# Reading a nanobody interface on peptide deformylase

A histidine from the enzyme's metal-binding motif marked the site on this peptide deformylase from the Terrabacteria group, where helices, short strands and loops met a nanobody. Every structure and every effect on binding described here was computed by a predictive model, and none was measured.

Target sequence: MIKEIVTDQFLLSRTAAKATNDDGQVASDLYDTLSYYYFEKGTCVGMAANMIGVNKAVIAFVDNEKIQIMYNPIIMKEEGKYATKESCLSHPREEAKDTFRYKKIKVSYLDENFKKKIKTYTGFTAQIIQHEMDHLEGVLI

Starting nanobody: QLQLVESGGGLVQAGGSMRLSCAASQNVGIPVMGWHRQAPGKQRELVAKILMERPYYADSVKGRFTISRDNTKNTVYLQMNSLKVEDTAVYYCAALLVGAHHYYWGQGTQVTVSS

Structure prediction before any mutation:
Amino acid sequence: MIKEIVTDQFLLSRTAAKATNDDGQVASDLYDTLSYYYFEKGTCVGMAANMIGVNKAVIAFVDNEKIQIMYNPIIMKEEGKYATKESCLSHPREEAKDTFRYKKIKVSYLDENFKKKIKTYTGFTAQIIQHEMDHLEGVLI
Amino acid sequence: QLQLVESGGGLVQAGGSMRLSCAASQNVGIPVMGWHRQAPGKQRELVAKILMERPYYADSVKGRFTISRDNTKNTVYLQMNSLKVEDTAVYYCAALLVGAHHYYWGQGTQVTVSS
């Protein structure tokens, strides 16, 4: 189901609870919601579960024109630190916030079938994953 | 604050060509960049965008306009060929930062196609 985007800073600032194989509906709602905002609106490239009001460690992001789901993502290795600016739901429109990201990341996660994967990401996809993972820690970027 | 600076607009005869460029004021990753236009009395409409890696075009400009980008400069270009009077509009650069749910917009550049 396509969900309403949460802007309440209290809800967005909480550390996410670990996801389990019972959280399939959270991943499905994230998928539908991001799919709408990416393919129909063209205004969103990644999303964490707290953005749809669920305090679980689930993110969705666009990679190669497909929406990918990660449960319980953990960055295992990082390379190539750089400074950038990103937007955040908790900030006024057009306000971008300074942040540091890595050009290349190796990520351990559970996929949409709750199976363990380890993959390396670069470019915009790596930046998007890092942004959404900050939401899981309650970081308001 | 992110600023988008358009250049390259002006007056051109029908059948002619024009290239617009838009540079972001800051060296940041911008997964979506593109162009919209607004003719007098009309709603703003999409012309072309690069969504992550993939270009998309409005039907009215397919085959005539080409969008490209230079990610090292955070700059997007719109090559407009075979221009028609109907292409007359203010052209706005649009960008989407990581985490955003709305576009950042440039101030616009006028393109006028005379017969």

Numbering ran sequentially along each chain, without an antibody scheme. That histidine, target His131, lay against binder Val98 in CDR3. CDR1 faced target Lys85 and Phe124, while CDR2 reached target Tyr38 and Glu65. Each round made replacements in the parent sequence, meaning the best design up to that point.

## The loop around target Thr43 and the surface near Phe124

In round 1, Gly29→Ala/Tyr103→Asn was predicted to be beneficial, and both replacements entered the parent sequence. In CDR1, Ala29 rested on target Phe124, which glycine had only grazed. In CDR3, Asn103 kept the hydrogen bond to the backbone of target Gly42 but gave up tyrosine's packing on Thr43, and binder His102 gained a backbone hydrogen bond with that threonine. Neither replacement could be credited alone.

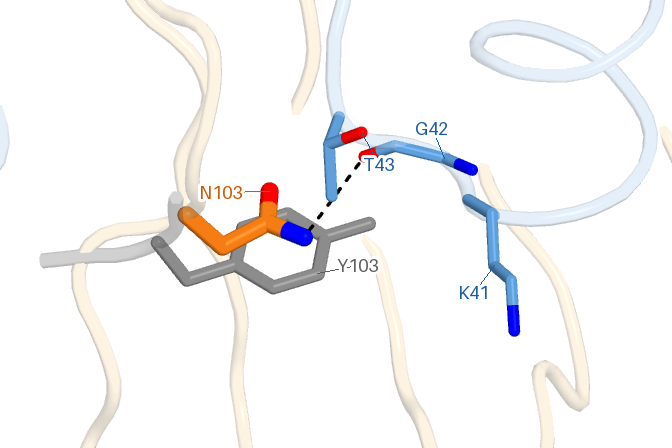
Tyr103→Asn beside target Lys41, Gly42 and Thr43, with the old side chain gray, the new one orange and target residues blue. Each close-up shows one of several predicted models, with close polar atoms joined by dashes; only those that persist from model to model count as bonds in the text.

Round 2, Pro31→Ile/Leu96→Asn, gave a poorer predicted binder and was set aside. Ile31 in CDR1 extended its reach from target Phe124 to Val45 and Ile128, but Asn96 in CDR3 lost leucine's hold on target Thr43, Cys44 and Val45, and the nanobody shifted. A polar amide may have been a poor substitute on that partly nonpolar surface.

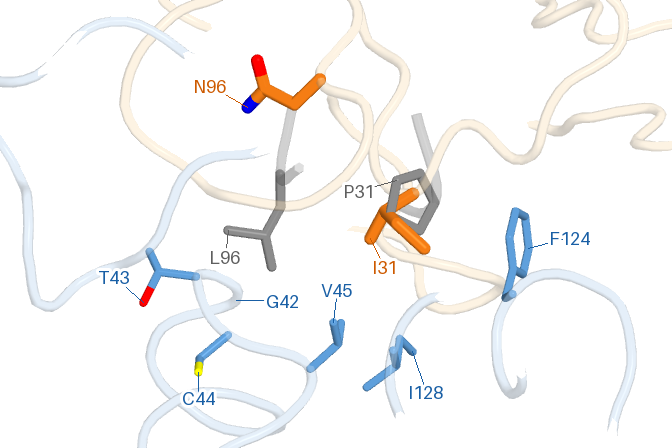
Pro31→Ile/Leu96→Asn with target Thr43, Cys44, Val45, Phe124 and Ile128.

Ile30→Tyr/Val32→Leu, both in CDR1, was predicted to be neutral in round 3 and was not kept. Tyr30 skimmed target Phe124, as isoleucine had. The longer Leu32 settled against target Tyr38 and Val45, while binder His102 lost its backbone bond to target Thr43, so gains and losses may have cancelled.

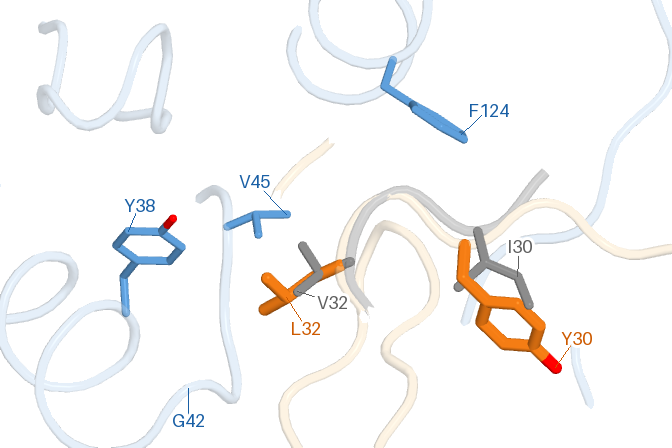
Ile30→Tyr/Val32→Leu near target Tyr38, Gly42, Val45 and Phe124.

With Leu96→Asp in round 4, predicted binding was far weaker. The complex could not be placed reliably, leaving no new contacts to interpret. Leucine had covered target Thr43, Cys44 and Val45, and burying a carboxylate there would probably carry a heavy cost in lost hydration.

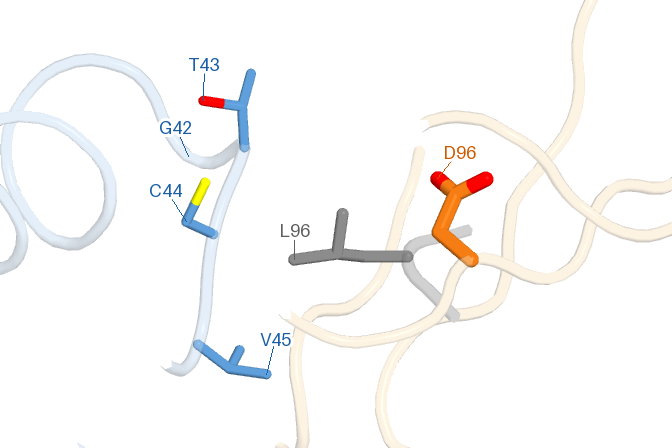
Leu96→Asp beside target Gly42, Thr43, Cys44 and Val45.

Round 5 tried Ile30→Thr, which left predicted binding about the same and the parent sequence unchanged. Like isoleucine and tyrosine, threonine hardly met target Phe124, suggesting that this position contributed little.

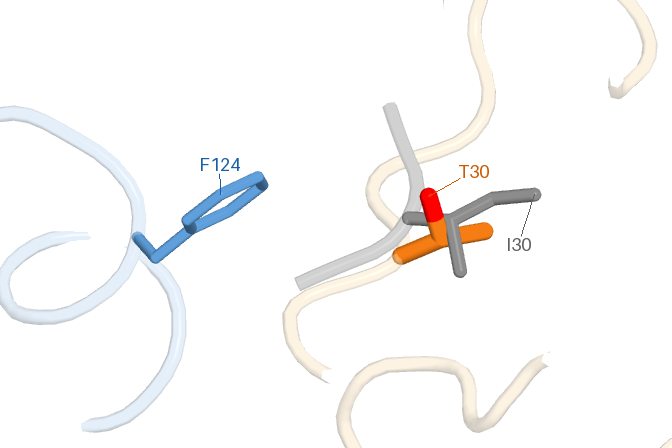
Ile30→Thr near target Phe124.

## Around the target segment from Lys85 to Leu89

In round 6, Leu97→Phe/Gly99→Ser was predicted to be strongly deleterious. Both original CDR3 residues had made only glancing contact with target Ser87, and the variant had no dependable docked arrangement. The loop may have lacked room for the added bulk or needed glycine's backbone freedom, but the pair could not distinguish these explanations.

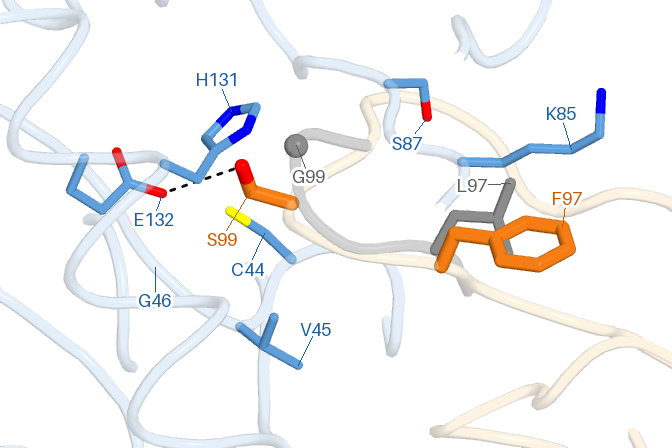
Leu97→Phe/Gly99→Ser among target Cys44, Val45, Lys85, Ser87 and His131.

His101→Leu in round 7 was predicted to be neutral and was not retained. The CDR3 histidine had lain against target Met51 and Leu89. Leucine kept Leu89, exchanged Met51 for target Ile5 and Cys44, and hydrogen-bonded through its backbone to target Thr43. The two sets of contacts apparently served about equally well.

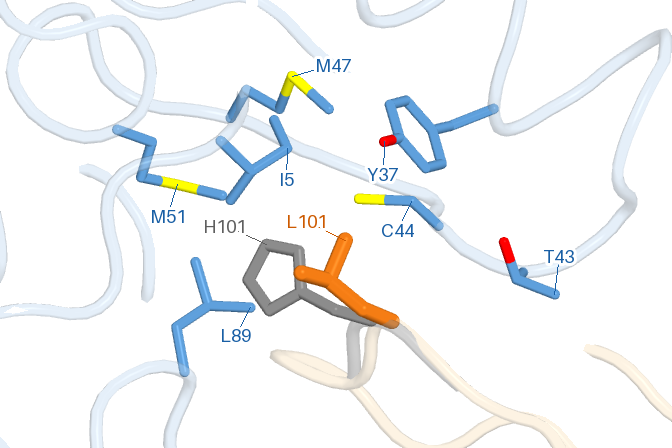
His101→Leu with target Ile5, Thr43, Cys44, Met51 and Leu89.

Round 8, Val28→Phe/Ala29→Gly, produced a better predicted binder, which became the parent sequence. In CDR1, Phe28 lay on target Lys85 as valine had, while the restored Gly29 largely released target Phe124. An aromatic ring can cover more of a lysine's hydrocarbon stem, a plausible source of the gain, although Phe28 was never tested alone.

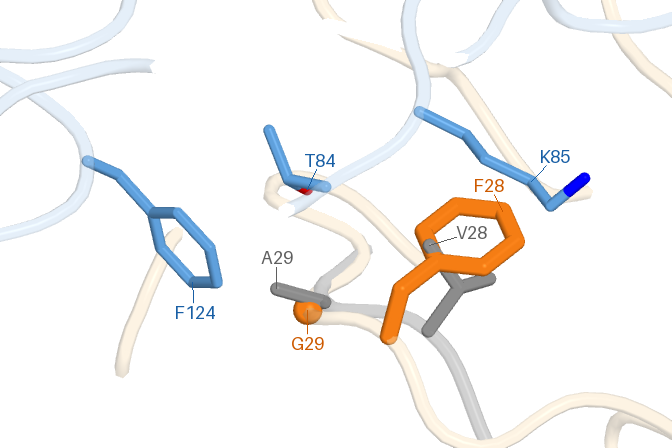
Val28→Phe/Ala29→Gly beside target Thr84, Lys85 and Phe124.

## The target helix bearing Ile128 and the neighboring Ser87

Predicted binding was weaker after Pro31→Ile/Tyr56→Leu in round 9. Ile31 again added target Val45 and Ile128 to its contact with Phe124, whereas Leu56 in CDR2 scarcely reached target Phe39, on which tyrosine had rested. Losing that aromatic pairing may have mattered, as may losing proline's rigidity.

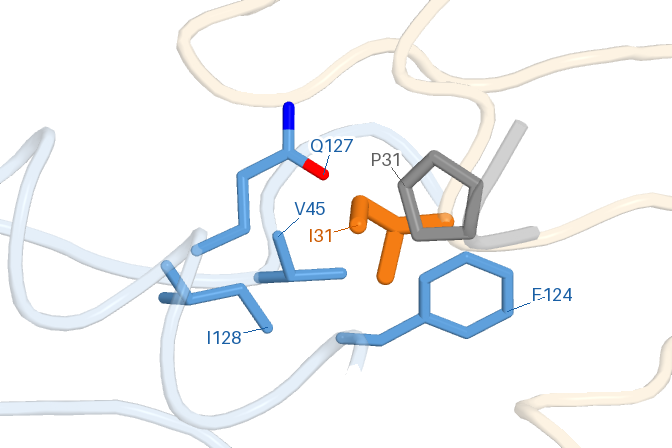
Pro31→Ile with target Val45, Phe124, Gln127 and Ile128.

Round 10 combined Val98→Ile/His102→Gly, with a neutral predicted effect, and neither was carried forward. Ile98 preserved valine's packing against target Glu86, Gln127, Ile128 and His131, along with the backbone hydrogen bond to Ser87. Binder Gly102 replaced a loosely engaged histidine and bonded to the backbone of target Thr43, without evident benefit.

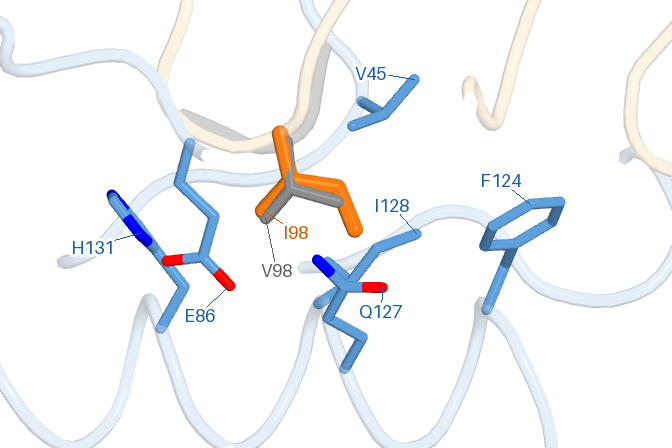
Val98→Ile among target Glu86, Gln127, Ile128 and His131.

Ala100→Gln was predicted to be deleterious in round 11. The CDR3 alanine had only brushed target Thr43, Cys44 and Ser87, whereas glutamine pressed against Ser87 and hydrogen-bonded to it. The contacts did not explain the decline, a reminder that an extra hydrogen bond need not improve a design.

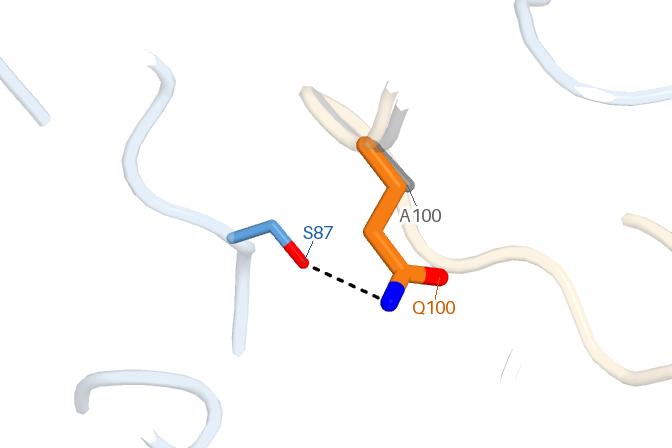
Ala100→Gln beside target Ser87.

In round 12, Tyr56→Arg/Val98→Trp made a much poorer predicted binder. No trustworthy placement emerged. Tryptophan may have overfilled valine's niche between target Glu86 and the helix, and arginine brought charge to a position that had faced target Phe39. Either or both could have been responsible.

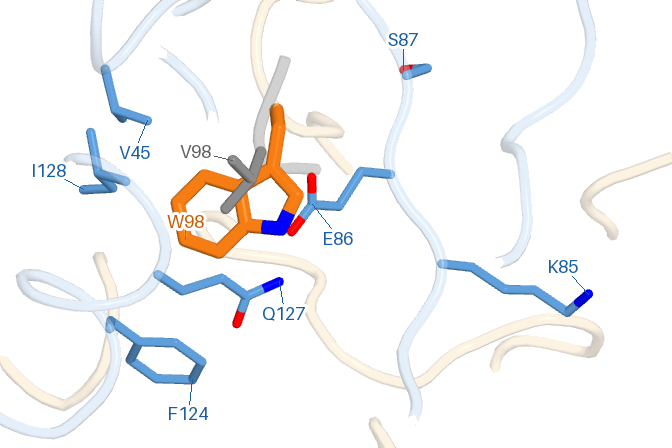
Val98→Trp with target Glu86, Ser87, Phe124, Gln127 and Ile128.

Round 13 tested Val98→Ile alone, and predicted binding was essentially unchanged, so valine stayed. Isoleucine again reproduced valine's contacts, suggesting that the niche accepted one more carbon without rewarding it. By comparison, the glycine in round 10 had probably been close to neutral too.

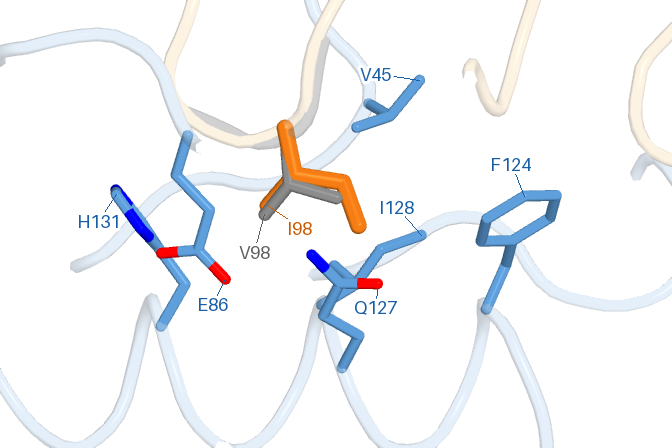
Val98→Ile beside target Val45, Glu86, Gln127, Ile128 and His131.

Val98→Asn weakened predicted binding in round 14. Asparagine kept the backbone bond to target Ser87 and added hydrogen bonds to target Glu86 and the Gln127 backbone, but no longer packed against His131. The new bonds perhaps failed to repay the cost of taking an amide out of water, a cost that valine and isoleucine avoided.

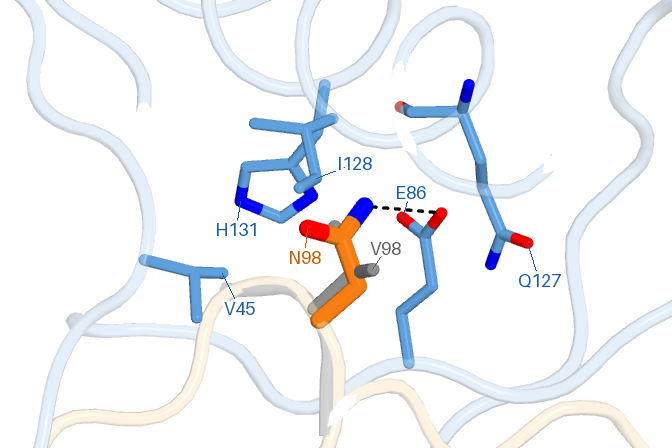
Val98→Asn among target Glu86, Gln127, Ile128 and His131.

## The helix end at target Tyr38 and the adjoining loop

In round 15, Lys49→Gln made predicted binding far stronger and joined the parent sequence. At this CDR2 position, both side chains leaned on target Tyr38 and hydrogen-bonded to its backbone, so the contacts alone did not account for the difference. One inference was that glutamine supplied the same bond without partly burying a positive charge.

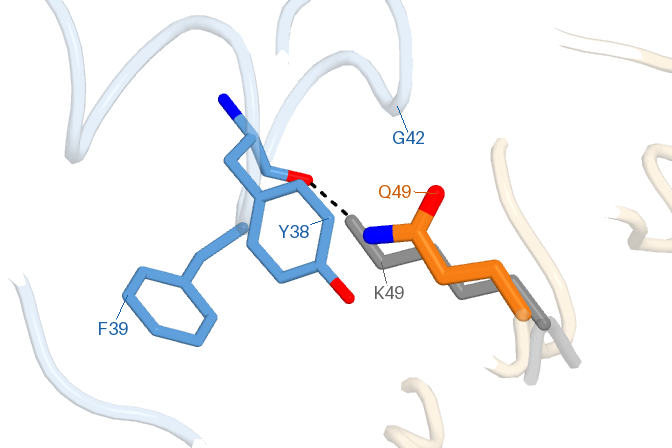
Lys49→Gln beside target Tyr38, Phe39 and Gly42.

Asn103→Met, in round 16, was predicted to be severely deleterious. Methionine lay against target Gly42 and Thr43 but could not replace asparagine's hydrogen bond to the Gly42 backbone, and binder Tyr104 lost its bond to the backbone of target Ala96. Tyrosine and asparagine at position 103 had both offered Gly42 a polar partner, which nonpolar contact apparently could not match.

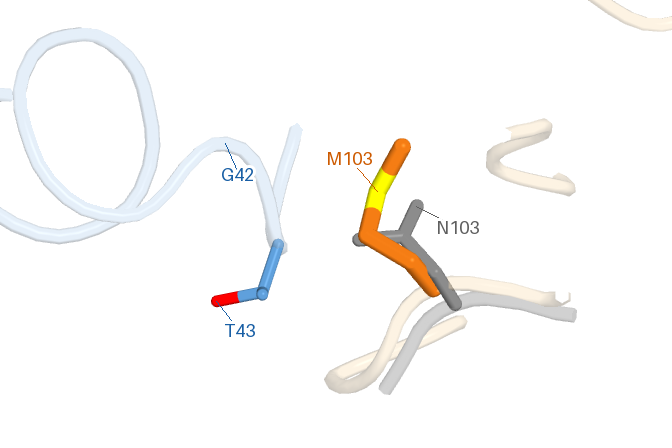
Asn103→Met with target Gly42 and Thr43.

Round 17, Leu51→Val/His102→Trp, yielded a far poorer predicted binder and was discarded. In CDR2, Val51 kept target Tyr38 but traded Val62 for Gly42. In CDR3, Trp102 met target Arg93, whereas histidine had met Pro92. Binder Gln49 also lost its hold on target Tyr38, and binder Asn103 its bond to target Gly42, suggesting that the pair unsettled neighboring anchors.

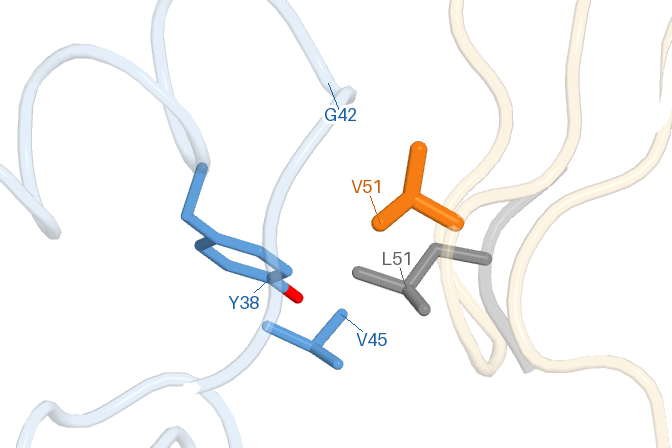
Leu51→Val near target Tyr38, Gly42 and Val45, with the old binder laid onto the new pose.

## The interface as a whole

The best design of the series came from round 15 and differed from the start by Val28→Phe/Lys49→Gln/Tyr103→Asn. It was a far better predicted binder than the starting nanobody, and its interface was modelled with confidence.

Final nanobody: QLQLVESGGGLVQAGGSMRLSCAASQNFGIPVMGWHRQAPGKQRELVAQILMERPYYADSVKGRFTISRDNTKNTVYLQMNSLKVEDTAVYYCAALLVGAHHNYWGQGTQVTVSS

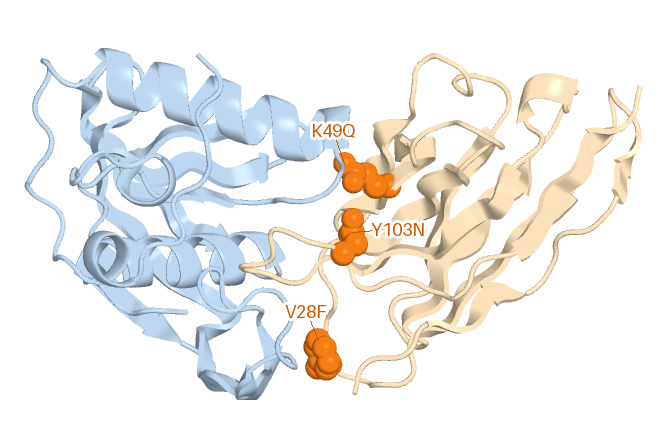
The whole final complex, with the target pale blue, the binder pale orange and the side chains that differ from the start as orange spheres.

For this target, the predictions favored aliphatic anchors in CDR3: leucine at binder position 96 against target Thr43 and Cys44, and valine or isoleucine at 98 against target Glu86, Gln127, Ile128 and His131, with its backbone bonded to Ser87. They favored neutral amides at binder positions 49 and 103, hydrogen-bonded to the backbones of target Tyr38 and Gly42, with Gln49 giving the clearest single gain. Around these, the preferred design set binder Phe28 on target Lys85, Pro31 on target Phe124, Leu51 on target Tyr38 and Tyr56 on target Phe39, though that evidence came only from paired replacements. Binder positions 30 and 101 tolerated the alternatives tried.

The predictions disfavored aspartate at binder position 96, asparagine at 98, glutamine at 100 and methionine at 103. Large aromatics at 97, 98 or 102 and serine at 99 also warranted caution, although none was isolated. Added contacts alone were a poor guide to predicted binding, which seemed to depend more on matching each side chain's size and polarity to the surface it faced.